# Nanobody edits against a phage ABA sandwich domain-containing protein

Target, a phage ABA sandwich domain-containing protein: MNDRELLELAARAAGMNIQRSRLDDPLHRDFLMNGEGVRNPGQCSFPWNPLTDDGDALRLAVTRGLVVTPDRENQRTLVSNSAGHEYCAIYWDQLGEMAATRLAITEAAAEIGKSMGGGE

Starting nanobody, numbered sequentially along the chain: EVQLLESGGGEVQPGGSLRLSCAASGFTGDIPLMSWYRQAPGKQREWVSTIYEGGNTYYAESVKGRFTISRDNAKNTLYLQMSSLRAEDTAVYYCAKLESTPGPSGYREYRSYWGQGTLVTVKP

This is the structural model for those sequences.
Amino acid sequence: MNDRELLELAARAAGMNIQRSRLDDPLHRDFLMNGEGVRNPGQCSFPWNPLTDDGDALRLAVTRGLVVTPDRENQRTLVSNSAGHEYCAIYWDQLGEMAATRLAITEAAAEIGKSMGGGE
Amino acid sequence: EVQLLESGGGEVQPGGSLRLSCAASGFTGDIPLMSWYRQAPGKQREWVSTIYEGGNTYYAESVKGRFTISRDNAKNTLYLQMSSLRAEDTAVYYCAKLESTPGPSGYREYRSYWGQGTLVTVKP
Repeated sequence: MNDRELLELAARAAGMNIQRSRLDDPLHRDFLMNGEGVRNPGQCSFPWNPLTDDGDALRLAVTRGLVVTPDRENQRTLVSNSAGHEYCAIYWDQLGEMAATRLAITEAAAEIGKSMGGGE
Repeated sequence: EVQLLESGGGEVQPGGSLRLSCAASGFTGDIPLMSWYRQAPGKQREWVSTIYEGGNTYYAESVKGRFTISRDNAKNTLYLQMSSLRAEDTAVYYCAKLESTPGPSGYREYRSYWGQGTLVTVKP
């Protein structure tokens, strides 16, 4: 799943109203959140990317009730739900602790968003 | 078995260009991102660039505008086009790939794989 599809699914899981930035503008690779909490909802948007922003990742995990376990013994982040269902684990050796954690949160949320939209 | 093989390293004059390649085999899962790292003698390994499966690219500030990362998903091959090379770019360059593999009940495990490195030397 590419990172744009990943972010769309994660946003769906959070109930967010987002739009993609322009594809021919590589400086705007992040998704833009429309409408909610902005002065002219149809006129304004702001960046949203839980892969690169710690606050966006944290809010995503909170919104979906994700359990985030920094497993320092095994140098990985595990993301699960409160019922004990494990979504993914990502080791820290390539991306580092924070980027791996943001990816794990986003991947778990995208899996939730996939089940909400696909019904299968 | 997973194998990563870097190639394309060598000696080059300042201002020169090189293209590194990293071929992969033995992966059974998805590869959502790939990266280049480098390590100069006596220094810690440092991040150079990352490319996601969707094509988004990211660069360390020290290489922006000079290096271009790309991938061929059909061949599972990662590239680094290096231009305007400087003495400080002398290092062993490592390819790294993140593999996502399924487990039970939809669980996914993400593990990194590293190549053995290819030496780039920029001579005075």

All structures and binding effects described here were computed by structure prediction, and none was measured.

## CDR3 along the target strand

The first mutant combined Tyr107Phe, Glu109Leu and Tyr110Phe in CDR3. Tyr107 had lain against target residues Glu86 to Ala89, and Glu109 against target Tyr91. Tyr110 had touched the target's Cys88, Ile90 and Glu107, hydrogen bonding to the last, and paired its backbone with target Ala89 and Tyr91.

Predicted binding was stronger, and this mutant became the current lead. Phe107 additionally reached target Leu78, and Leu109 added target Ala89. Phe110 kept the packing and backbone pairing but lost the bond to target Glu107. Less polar side chains may suit this largely hydrophobic strand, though the comparison did not separate the edits.

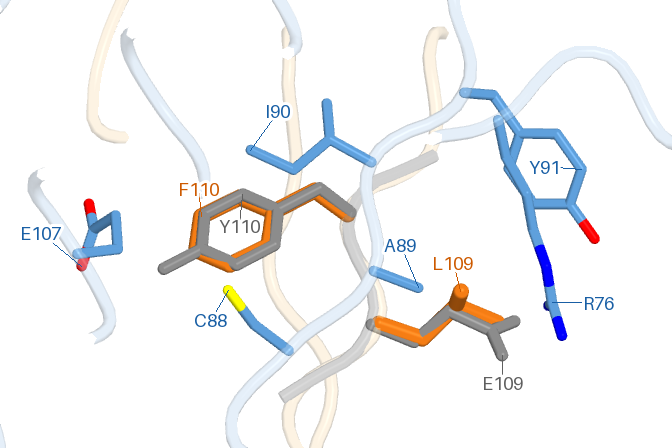
Tyr110Phe and Glu109Leu near target Ile90, Tyr91 and Glu107, with old side chains gray, new ones orange and target residues blue. Throughout, dashed lines are the polar contacts of just the one model drawn; the description keeps to bonds found in a majority of the models.

Next came Lys97Thr with Phe107Arg. Lys97 had only grazed target Gln94, whereas Phe107 had covered target Leu78 and Glu86 to Ala89. The pair was predicted to be strongly deleterious. No reliable bound arrangement emerged, perhaps because a flexible, charged arginine could not replace the ring's packing, although Lys97Thr may have contributed.

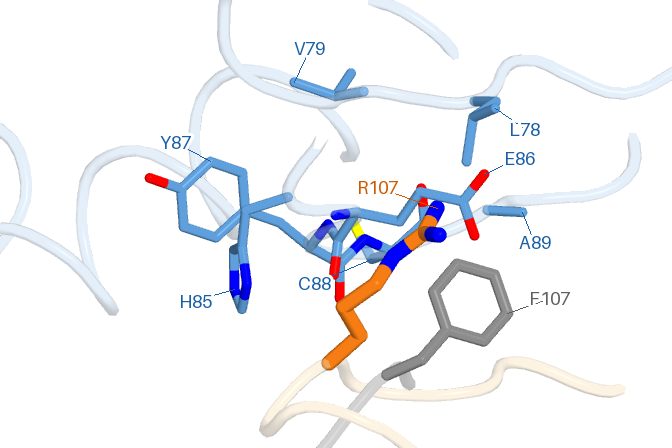
Phe107Arg, overlaid on the current lead's pose, near target Leu78 and Glu86 to Ala89.

Leu109Glu alone restored the starting residue where leucine had touched target Ala89 and Tyr91. The edit was predicted to be neutral, and the current lead kept leucine. Glu109 both rested on and hydrogen bonded to target Tyr91, while binder Tyr52 gained contact with target Leu51. Since either residue served, the first mutant's gain probably came from one or both phenylalanines.

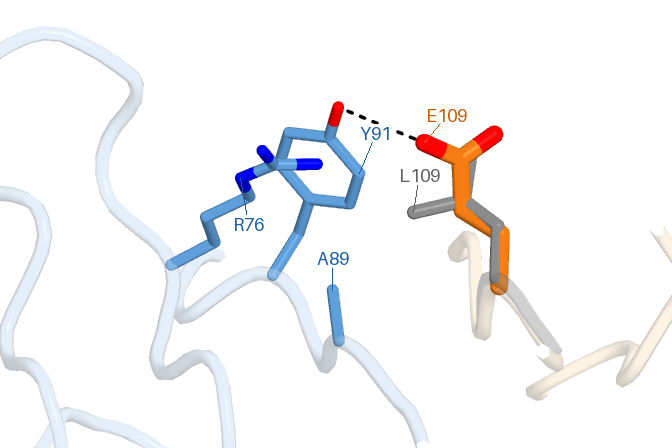
Leu109Glu beside target Arg76, Ala89 and Tyr91.

Another mutant joined Thr57Leu, Phe107His and Phe110Leu. Thr57 in CDR2 had made no consistent target contact, while the two rings had sat along the target strand, Phe110 against its Cys88 and Ile90. Predicted binding was much weaker, and the nanobody could not be placed with confidence. Losing both phenyl rings was a plausible cause, but no edit was isolated.

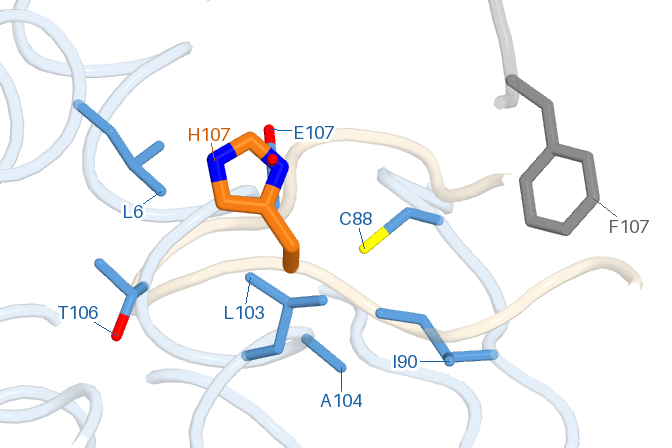
Phe107His, superimposed on the current lead's pose, with target Cys88, Ile90, Leu103 and Glu107.

Glu53Ser, Phe110Tyr and Arg111His were tried together. Glu53 in CDR2 had hydrogen bonded to the backbone of target Met1 and Asn2. Phe110 had paired with target Ala89 and Tyr91, and Arg111 had lain against that tyrosine and hydrogen bonded to it.

This combination was predicted to be highly deleterious. Ser53 merely touched target Asn2, and His111 hardly reached target Tyr91. Tyr110 regained the bond to target Glu107 but lost its backbone pairing with Tyr91. New contacts from binder Tyr52 to target Leu51 and from binder Tyr58 to target Asn49 did not compensate. A loosened hold around target Tyr91 was one likely explanation.

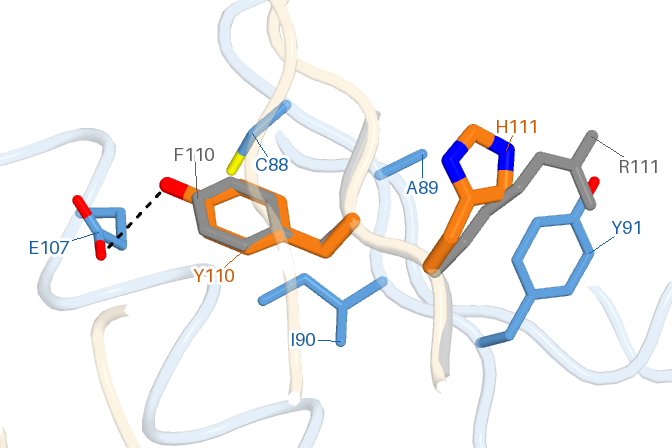
Phe110Tyr and Arg111His with target Cys88 to Tyr91 and Glu107.

Arg111Thr changed only the arginine that had leaned on and bonded to target Tyr91. Predicted binding became far weaker, with no dependable model of the complex. Threonine is short and branched, and probably could not extend along the tyrosine ring as arginine had.

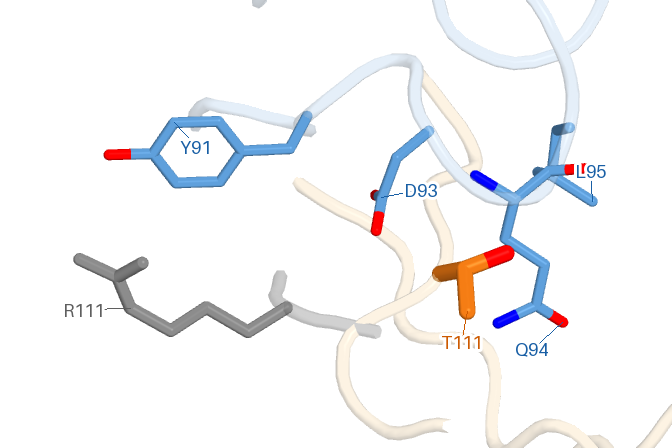
Arg111Thr, overlaid on the current lead's pose, near target Tyr91, Asp93 and Gln94.

## CDR2 and the CDR3 turn

Asn56Ser shortened a CDR2 residue that had hydrogen bonded to Asp3 in a target helix. It was predicted to be beneficial and was carried into the current lead. Ser56 bonded to the same aspartate, so the contacts did not explain the gain.

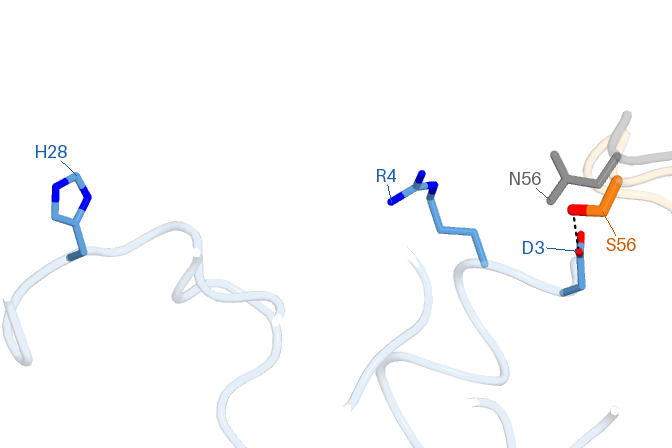
Asn56Ser near target Asp3, Arg4 and His28.

In CDR3, Ser105Pro replaced a serine that had just brushed target His85. The result was much weaker predicted binding. Pro105 made no lasting target contact, but so little contact was lost that the cause more likely lay in loop shape. Proline restricts the backbone and removes an amide hydrogen, which might have disturbed the approach to the target strand.

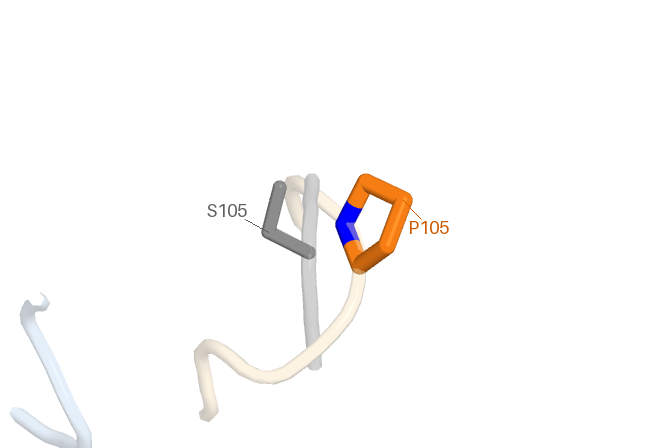
Ser105Pro, with no target residue near enough to be drawn.

Tyr52Arg and Glu53Ser altered neighbors in CDR2. Tyr52 had rested on target Asp3 and Leu51, while Glu53 had touched target Asn2 and bonded to the backbone of target Met1. With both edits, predicted binding was stronger, and both entered the current lead.

Arg52 formed a salt bridge with target Asp3 and Ser53 kept the bond to Met1, although binder Ser56 lost its bond to Asp3. Charge pairing was a reasonable explanation, but removing a glutamate near the target's aspartate could also have helped.

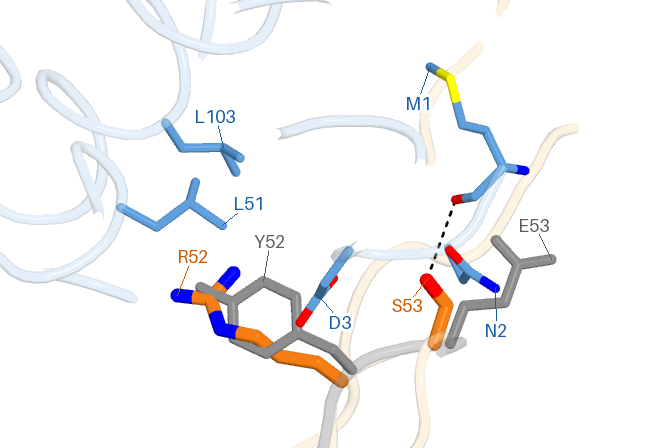
Tyr52Arg and Glu53Ser with target Met1, Asn2, Asp3 and Leu51.

## Around target Tyr91

The next mutant carried Arg52Tyr and Arg111Thr. Arg52 had supplied the salt bridge to target Asp3, and Arg111 had lain against target Tyr91. Predicted binding was far weaker, and no convincing placement was found. Arg111Thr had already done this alone, so the mutant revealed little about position 52.

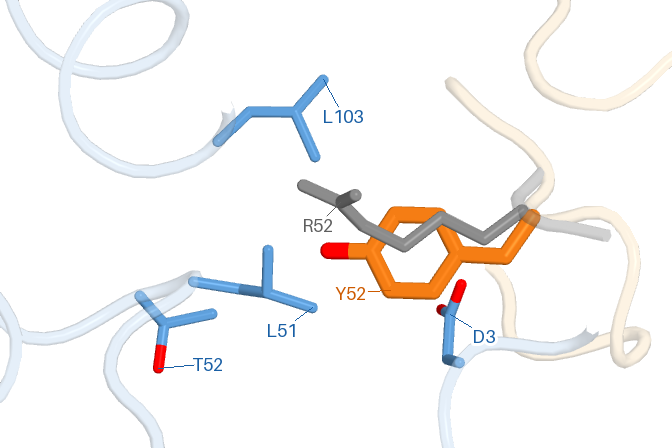
Arg52Tyr, superimposed on the current lead's pose, near target Asp3 and Leu51.

Leu109Val and Arg111Asn shortened two side chains that had contacted target Tyr91, the leucine also touching target Ala89. Together they were predicted to be strongly deleterious, and both replacements only skimmed their former partners.

Binder Phe110 lost its backbone bond to target Tyr91, and binder Ser35 its bond to target Gln94. Binder Arg52, Lys97 and Arg108 gained contacts with target Leu51, Gln94 and Glu107, respectively. The pattern suggested that the interface shifted once the shorter side chains no longer held the tyrosine.

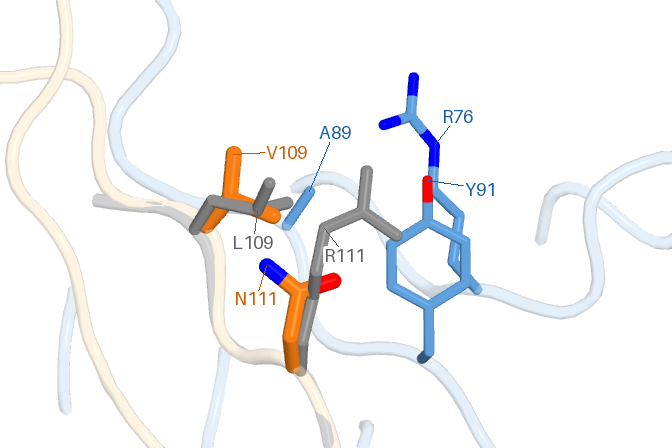
Leu109Val and Arg111Asn beside target Arg76, Ala89 and Tyr91.

Phe107Arg was then paired with Leu109Ala. The old residues had together covered target Glu86 to Ala89 and Tyr91. Predicted binding was much weaker, and the modelled complex was too uncertain to assign contacts. Loss of hydrophobic packing was the likely reason, though Phe107Arg was not tested alone.

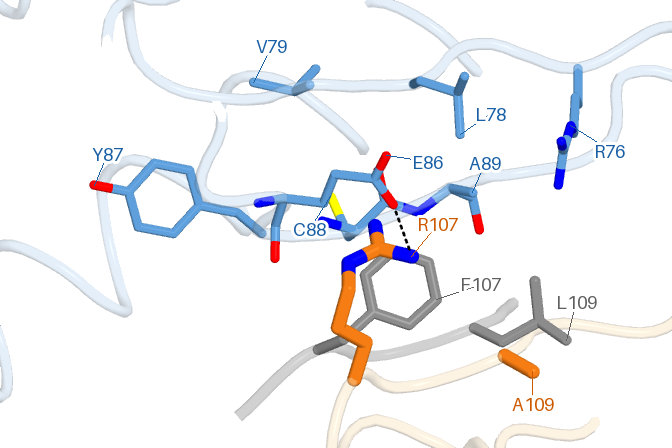
Phe107Arg and Leu109Ala with target Leu78 and Glu86 to Ala89.

Ser56Asn, Phe110Ile and Arg111Phe spanned both loops. Ser56 had lightly touched target Asp3 and Asp30, Phe110 had nestled against target Cys88, Ile90 and Glu107, and Arg111 had met target Tyr91. The set was predicted to be severely deleterious and gave no trustworthy binding geometry. Isoleucine may have filled the ring's site poorly, and phenylalanine lacks arginine's flexibility and charge, but the mutant also reversed a favorable edit at position 56.

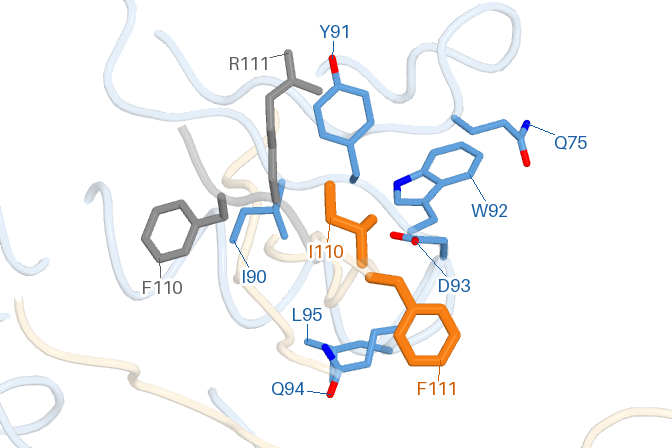
Phe110Ile and Arg111Phe, overlaid on the current lead's pose, near target Ile90, Tyr91 and Asp93.

## Beside target Asn2 and Tyr87

Gly54Leu added a side chain where CDR2 had made only glancing contact with target Asn2 and Asp3. Predicted binding was weaker. Leu54 settled against Asn2, so the contacts offered no clear cause. The turn may have needed glycine's backbone freedom.

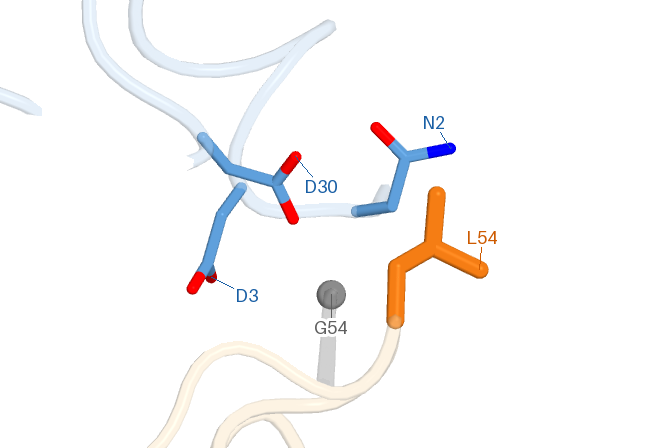
Gly54Leu near target Asn2, Asp3 and Asp30.

Arg108Tyr changed a CDR3 residue whose backbone had paired with target Tyr87 and Ala89. The edit was predicted to be deleterious. Tyr108 preserved that pairing and added contact with target Glu111. Losing a positive charge near this glutamate might have mattered, although no salt bridge had been seen.

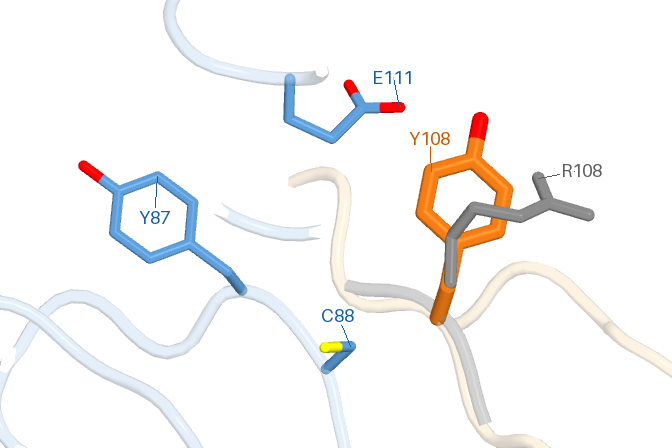
Arg108Tyr with target Tyr87, Cys88 and Glu111.

## The whole interface

The best design overall carried Tyr52Arg, Glu53Ser, Asn56Ser, Tyr107Phe, Glu109Leu and Tyr110Phe. Its predicted binding was much stronger than that of the starting nanobody, and its interface was modelled with confidence.

Final nanobody: EVQLLESGGGEVQPGGSLRLSCAASGFTGDIPLMSWYRQAPGKQREWVSTIRSGGSTYYAESVKGRFTISRDNAKNTLYLQMSSLRAEDTAVYYCAKLESTPGPSGFRLFRSYWGQGTLVTVKP

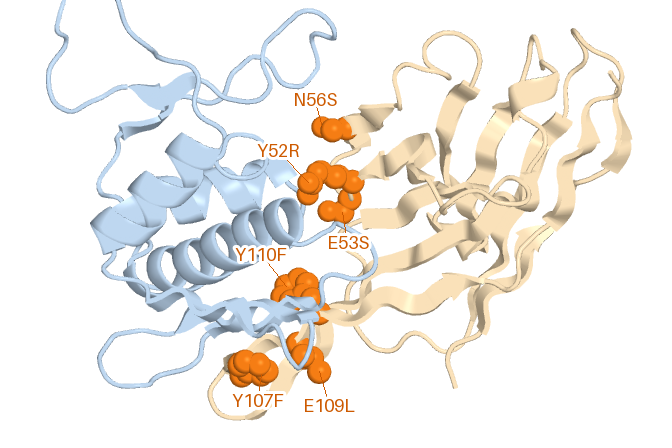
The final complex, with the target pale blue, the binder pale orange and side chains that differ from the start as orange spheres.

The predictions favored a CDR3 that paired its backbone, at positions 108 and 110, with target Tyr87, Ala89 and Tyr91. Along this strand they favored phenylalanines at binder positions 107 and 110, arginine at 108, and a long arginine at 111 against target Tyr91. Position 109 accepted leucine or glutamate.

In CDR2, they favored Arg52 opposite target Asp3 in combination with Ser53, along with Gly54 and Ser56. Binder Leu33, Ser35, Tyr37, Ala96, Ser112 and Trp114 held the target loop from Asp93 to Leu95, but were never varied.

The predictions argued against threonine at binder position 111, proline at 105, leucine at 54 and tyrosine at 108. They also disfavored arginine or histidine at 107 and aliphatic residues at 110, though that evidence came only from mutants with several edits.